How do you grip a surface that offers both a greasy helical patch and the edge of a β-strand, with charged residues scattered around them? The patch calls for nonpolar side chains, the strand for well-aligned backbone hydrogen bonds, and any charge that gets covered needs a partner to replace its water. That is the problem at this site on a methyltransferase domain-containing protein from a Saprospiraceae bacterium.

Target sequence: MIGSKVTWWDRLLSHFKEVHLTTVEGSPNPTLQVSLVQNRFQLSTENAIYSFDDLYLNFGLAFKQLKLPPNDSKFLLLGLGLGSVPFILEREHDAHYHTTAVEVDEAVIMLAARFTFPRLTQRIEVIHADAEIFVKTNEGQYDLIVVDLFLDDIVPPYFETQVGMLRLKKLLSSEGLLLINRLYRNGSDKKRTTAFYENIFCKVFSNARFLDVGGNWILVAGNGVSDSVLR

The starting design is an 81-residue minibinder: MRRLLRRFLRREGIRSRFRRRRFRSSRRMRRRLREFFPEFDEIEELESDDGERLFIGTGPEYVLFILESPDGQPKYNVWLR

Predicted complex (target, then binder):
């Protein structure tokens, strides 16, 4: 299960090969693996990398291109992973928010609390819940919403529907920014993501855009968002 | 760590809201915490008047707080040194 502390030798060796740290069974995720690569914690399943510290380039590259909300803004994170998104925001952007993270898999929450949260100065409120249930039953106004939801490499269906996007739109504050991570690796991913973007996302958000971050698209939109939102 | 934890608990009013009580310990949560945090020196379990349970896991470098609601989903909060 979870072993002893990560040693200095593990960190050194991680620059030469992937160093396995633990394997746990998730629920609903399949088998989850944590490893050390280039002295960074990587969370993965068989078909996907869920998190990779500051090398989780999906959002690392996206945040560099965006005007982020000011500190003390309200941030909703759907899909915690190992906590790379808050890690990147704090370490690379000095962004400290009132963060609520929603994660369905308790094992993922425990792994994030073990491997990432001790390296953060901000506190993160994590809700152990299904993201669909959370957004349907909770009322809030968020200045930033990040959707990073996969079960292995499959997006939960609710977050591919017009109803789901309209619900997220209701949760955005007047100047709120929405980011959605989508796979863009192969022909199947590209077809699915392009169809979702064109047929649903663009129809709900008139100011919809995307950022190609290599193997993924980050869809961008929000209430009242204009071209001037981009940094 | 114990001094920092005592100060935090006073500042947040946790001791007044959550009192140590004799009750059945949550074996599931204790097992999960031991599984993921073998370094914890102490796991304390408190209960509020409305049935919420607060777990406090104390390790050498940080403290973990888990709040379980009787009718809701648990919240995880990490208090860092």

The binder's second helix and the following loop lie against the target's helical face, around E106, M110 and R114, while its fourth strand pairs with the target strand at V126 and H128. Each step mutates the incumbent, meaning the best design so far. All structures here, and every gain, loss or tie, are computational estimates rather than measurements.

Looking at the first step, F37Y/Q73T, the predicted binding verdict is unfavorable. Loop residue F37 rests against target A113 and R114, while Q73 in the fourth strand only grazes target I127, H128 and A129. A hydroxyl may be awkward where the ring packs, but the variant has no reliable pose, and either mutation could be responsible.

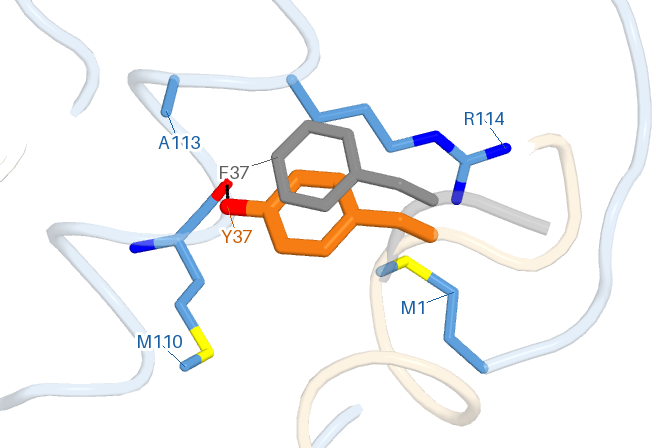
F37Y near target M110, A113 and R114, with the old side chain gray, the new one orange and target residues blue. Only one of the repeated predictions is pictured each time, with dashes for its possible hydrogen bonds; the discussion ignores those that don't recur across predictions.

The expected consequence of K75Y is preserved binding. In the fourth strand, K75 lies against target E125 and I127 and forms a salt bridge with E125. Tyrosine gives these up and leans on target H128, apparently an even trade. The starting design remains the incumbent.

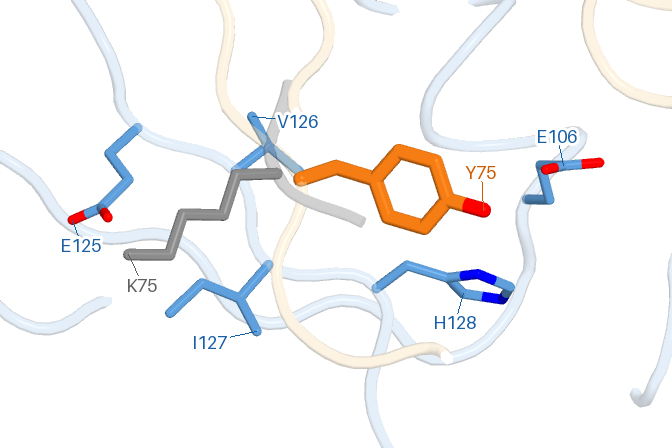
K75Y beside target E125, V126, I127 and H128.

E61G/Y76A renders the binder far less sticky toward the target in the model. Y76 reaches from the fourth strand to target I109 and M110, hydrogen bonds to target E106, and pairs its backbone with target V126. Alanine probably leaves a hole there. However, glycine also removes loop residue E61's salt bridge to target K5, and no dependable pose emerges to separate the effects.

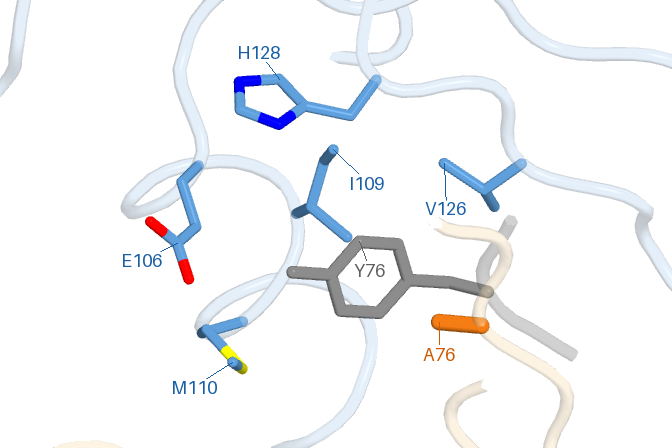
Y76A with target E106, I109, M110, V126 and H128.

For this binder, F8D/E35V is predicted to hinder binding. Both positions look peripheral: F8 in the first helix brushes target R123, and E35 in the second touches target M1. The variant cannot be placed with confidence. Aspartate and valine are both mediocre helix formers, so the trouble may lie in the binder's own fold.

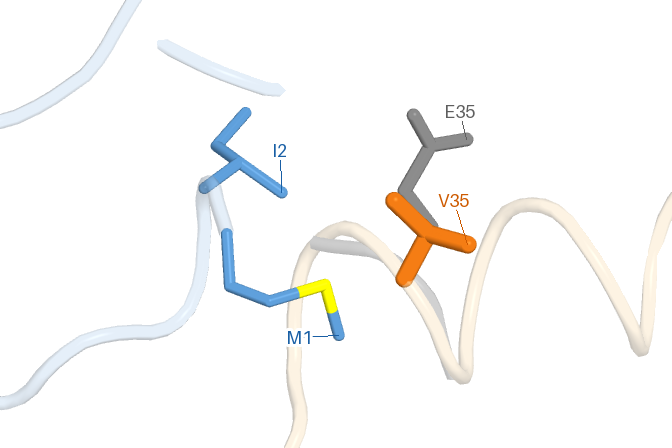
E35V near target M1 and I2.

Looking at N77Y, the computed verdict is strongly favorable. N77, in the fourth strand, hardly reaches target I124 and E125. Tyrosine lies along E125 and hydrogen bonds to it, plausibly because the ring can cover the glutamate's methylenes while the hydroxyl meets its carboxylate.

Elsewhere, binder E12 gains a salt bridge to target R123, at the price of approaching the like charge of target E125. Binder Q73 settles on target I127, and the bridge from binder E61 to target K5 disappears. The N77Y design becomes the incumbent.

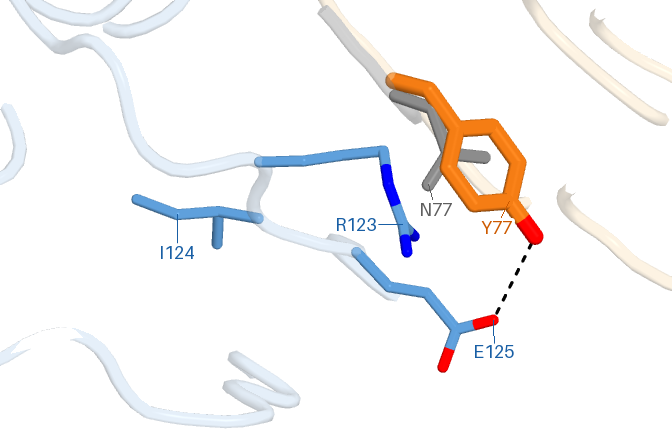
N77Y alongside target R123, I124 and E125.

The modelled consequence of E39D/Y77G is greatly weakened binding, with no trustworthy pose. Loop residue E39 forms a salt bridge with target R114, which the shorter aspartate may struggle to reach. Glycine discards the new tyrosine's contacts with target E125 and is also a poor strand former. Either change could be costly.

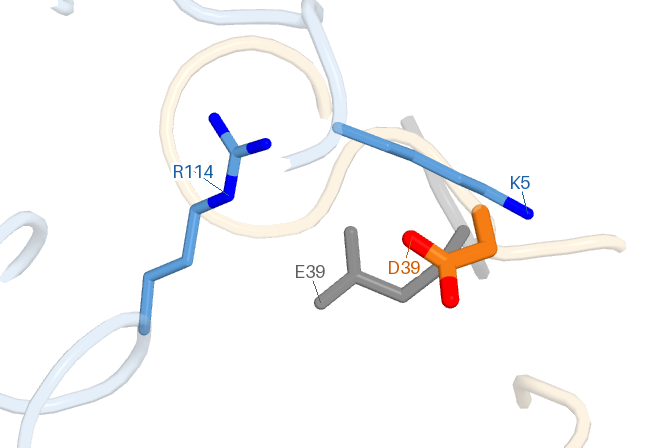
E39D near target K5 and R114, with the variant laid onto the earlier design's pose.

R28Y/Y77F is expected to make the binder less sticky. In the second helix, R28's salt bridge to target E106 becomes a tyrosine hydrogen bond plus packing. F77 still lies on target E125 but has no hydroxyl to offer it. Polar interactions with both glutamates are thus downgraded, which could explain the decline, though neither mutation is isolated.

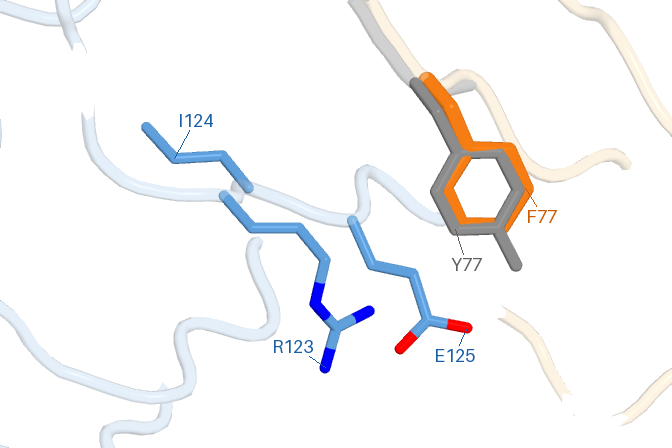
Y77F next to target R123, I124 and E125.

For this binder, Y62N sharply hinders predicted binding. Y62 extends from the third strand onto target P118, the sort of ring-against-proline contact that aromatics make well. Asparagine scarcely reaches it. Binder F37 also loses target M110, and binder P38 loses target R114, suggesting that the tyrosine helps seat the neighboring loop.

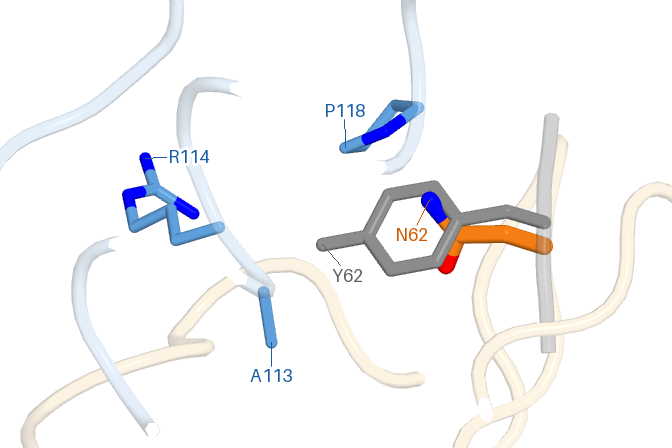
Y62N with target A113, R114 and P118.

Looking at V78R, the predicted verdict is strongly unfavorable. V78 in the fourth strand fits against target A113 and F117. Arginine keeps F117, reaches target T121, and hydrogen bonds to the backbone of target L120, T121 and Q122. Meanwhile binder F36 loses its backbone hydrogen bond to target R114, and binder P38 and L80 come off target R114 and P118, respectively. I infer that a long, charged side chain in this nonpolar spot disturbs more than its new bonds repay.

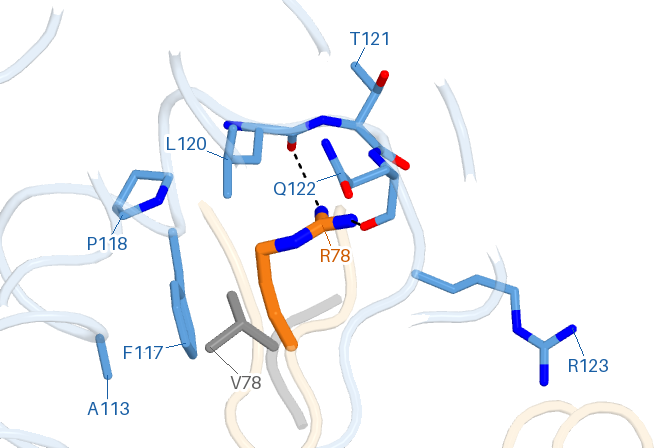
V78R among target A113, F117, P118, L120, T121 and Q122.

The computed consequence of R32K is essentially unchanged binding. Either residue reaches from the second helix to form a salt bridge with target E106 and rest against target M110. A positive charge on a long aliphatic stem seems sufficient. The incumbent keeps R32.

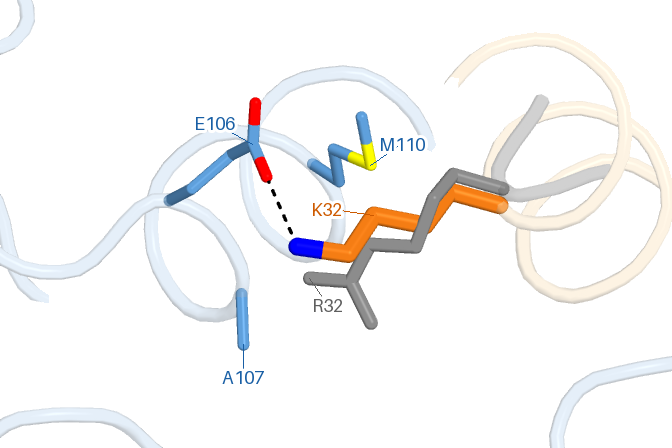
R32K beside target E106, A107 and M110.

P74D leaves the binder much less sticky in the prediction. P74, early in the fourth strand, sits against target H128 and shares a backbone hydrogen bond with it. Aspartate makes no persistent target contact, and binder Q73 loses target A129. Its charge and poor strand propensity may let this end of the pairing fray.

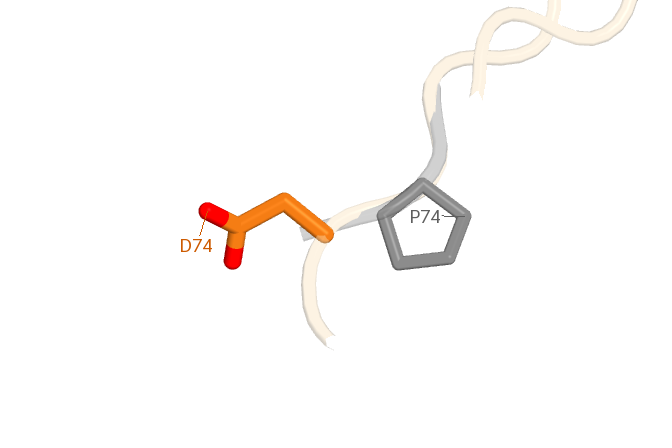
P74D, with the old binder laid onto the new pose and no target residue close enough to draw.

For this binder, Q73E/Y77N is expected to hinder binding severely. Glutamate at 73 retains glutamine's packing on target I127 and A129, whereas asparagine at 77 again falls short of target E125. Binder E12's bridge to target R123 goes too, as do the contacts of binder F36 and P38 with target R114. Undoing N77Y is the likely culprit, although the added charge may contribute.

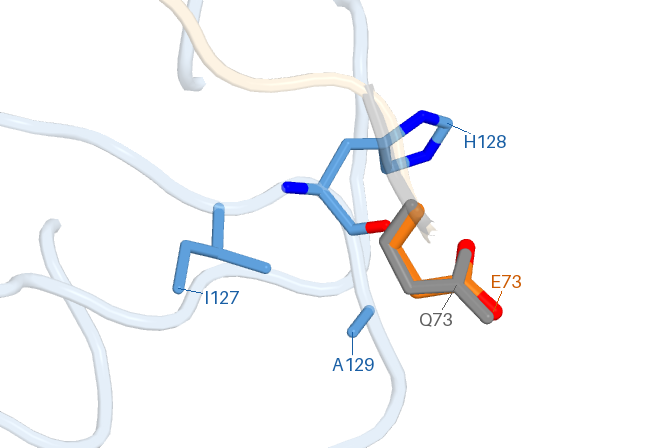
Q73E near target I127, H128 and A129.

Looking at Y77I, the modelled verdict is heavily unfavorable. Isoleucine only skims target I124 and E125, and binder Q73 lets go of target I127 and A129. Since isoleucine is both hydrophobic and a good strand former, those properties appear insufficient here. Tyrosine's reach and polar tip are the likelier assets.

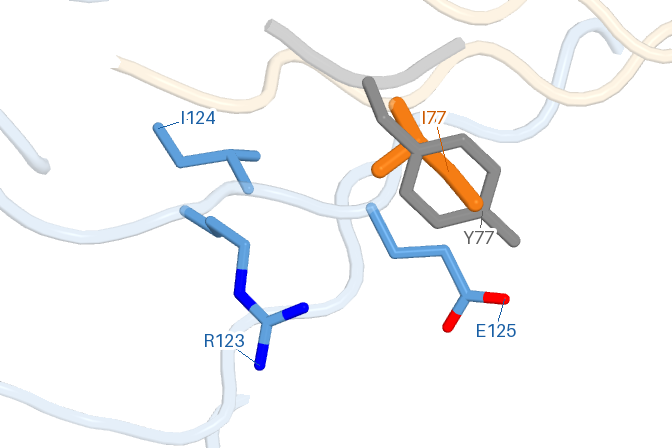
Y77I beside target R123, I124 and E125.

The predicted consequence of E12K/E39L is a large loss of binding. Lysine in the first helix could relieve E12's repulsion with target E125, but it sacrifices the bridge to target R123. Leucine likewise cannot replace E39's bridge to target R114. With no credible pose, the blame cannot be divided.

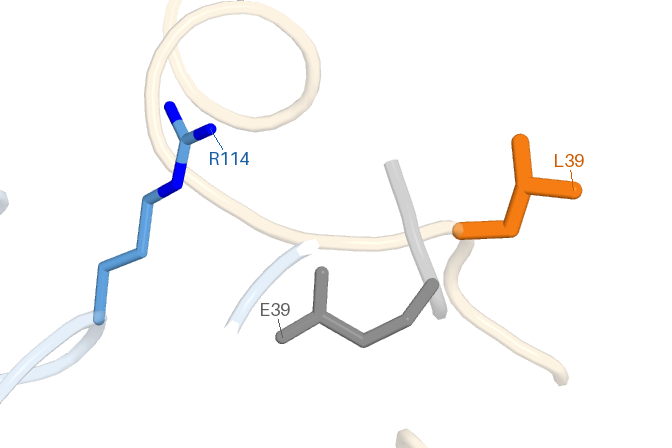
E39L next to target R114.

K75L makes the modelled binder far less sticky. Leucine trades the salt bridge to target E125 for packing on E125 and target I127, while binder Q73 and F37 lose contacts. The missing charge is an incomplete explanation, since tyrosine was tolerated here before N77Y. Perhaps this position dislikes a wholly nonpolar side chain, or Y77 has changed its requirements.

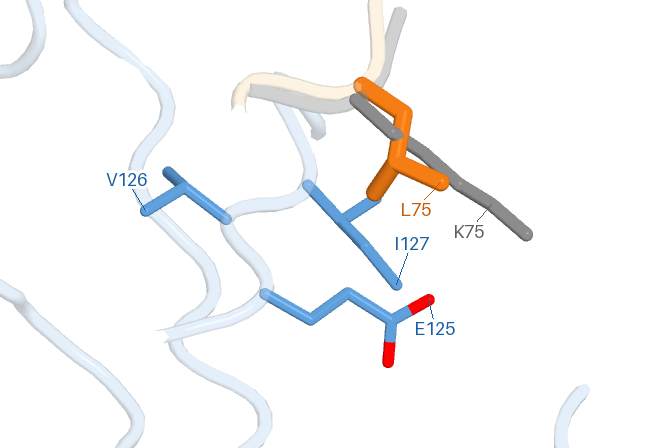
K75L with target E125, V126 and I127.

For this binder, E39K is computed to hinder binding badly, and no convincing pose remains. This time position 39 changes alone. A glutamate paired with target R114 becomes a positive charge in the same neighborhood, so repulsion is a reasonable inference.

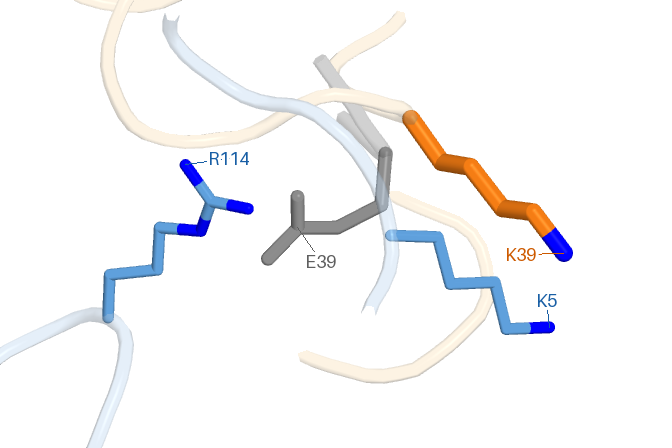
E39K near target K5 and R114.

Looking at P74L/Y76F, the predicted verdict is favorable. L74 keeps the backbone hydrogen bond to target H128, though not proline's packing against it. F76 retains the contacts with target I109 and M110 and the backbone pairing with target V126. The hydroxyl of Y76 no longer bonds to target E106 in the incumbent, so dropping it may cost little, while leucine may suit a strand better than proline.

Binder K75 picks up target I127, but binder F36 loses target I2, binder Q73 loses target A129, and binder E39's bridge to target R114 lapses. The contacts do not clearly account for the gain, and neither mutation can claim it alone. Both carry forward into the new incumbent.

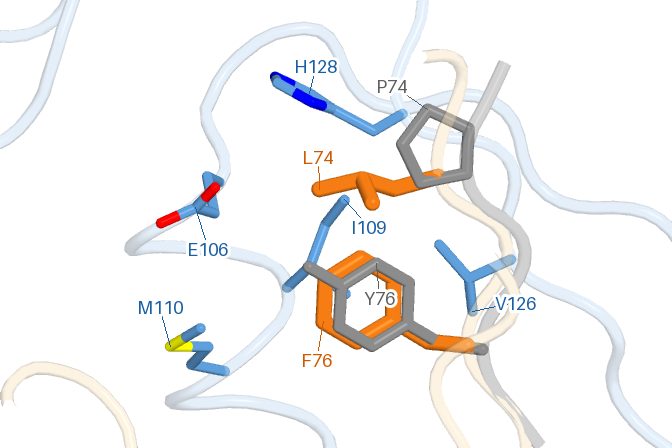
P74L/Y76F with target E106, I109, M110, V126 and H128.

The expected consequence of E39L/L80M is much weaker binding, without a well-defined pose. E39 now makes only glancing contact with target R114, while L80, near the end of the fourth strand, rests on target P118. Flexible methionine may fit less well, or the loop may need its acid even without a salt bridge. The contacts do not settle it.

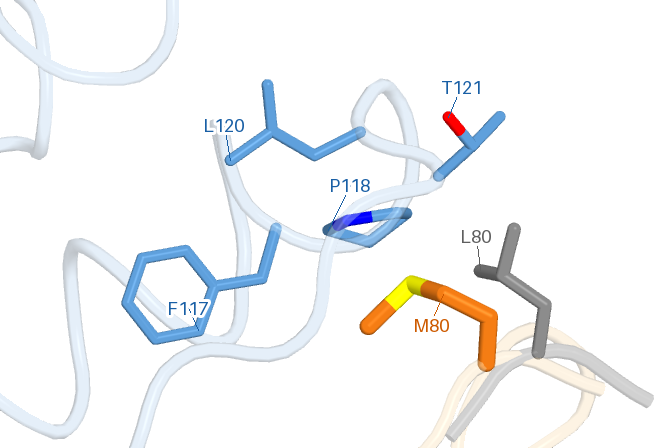
L80M near target F117, P118, L120 and T121.

The best design overall therefore carries P74L/Y76F/N77Y. It is predicted to bind far better than the starting design, with a confidently modelled interface.

Final sequence: MRRLLRRFLRREGIRSRFRRRRFRSSRRMRRRLREFFPEFDEIEELESDDGERLFIGTGPEYVLFILESPDGQLKFYVWLR

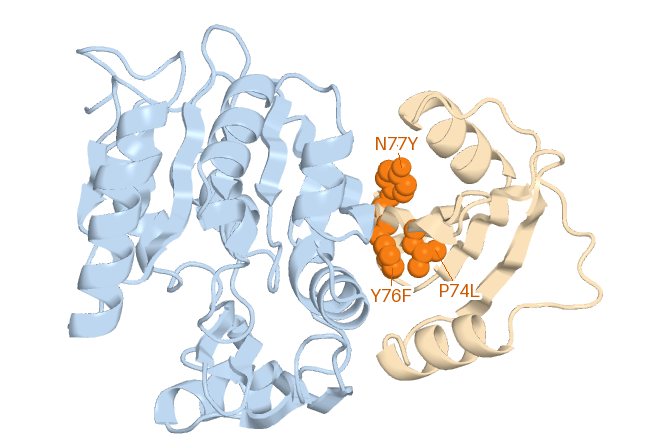
The final complex, with the target pale blue, the binder pale orange and side chains that differ from the start as orange spheres.

So what does this target want? The predictions favor a binder strand whose positions 74 and 76 pair with the backbone of target H128 and V126. Along it, the clearest preference is tyrosine at 77, covering and hydrogen bonding to target E125. They also favor an aromatic at 76 against target I109 and M110, a compact hydrophobe at 78 against target A113 and F117, and tyrosine at 62 on target P118, with binder L80 alongside.

On the helical face, the favored design keeps binder F36 and F37 over the patch around target M110, although neither is tested alone. It presents positive charges at binder 28 and 32 to target E106, with arginine or lysine serving at 32. Glutamate remains the safest choice at binder 39, even though its salt bridge is not always present.

In the binder, the predictions argue against aspartate at 74, leucine at 75, arginine at 78, lysine at 39, and shorter, nonaromatic side chains at 62 or 77. They also warn against chasing new hydrogen bonds at the expense of existing nonpolar packing.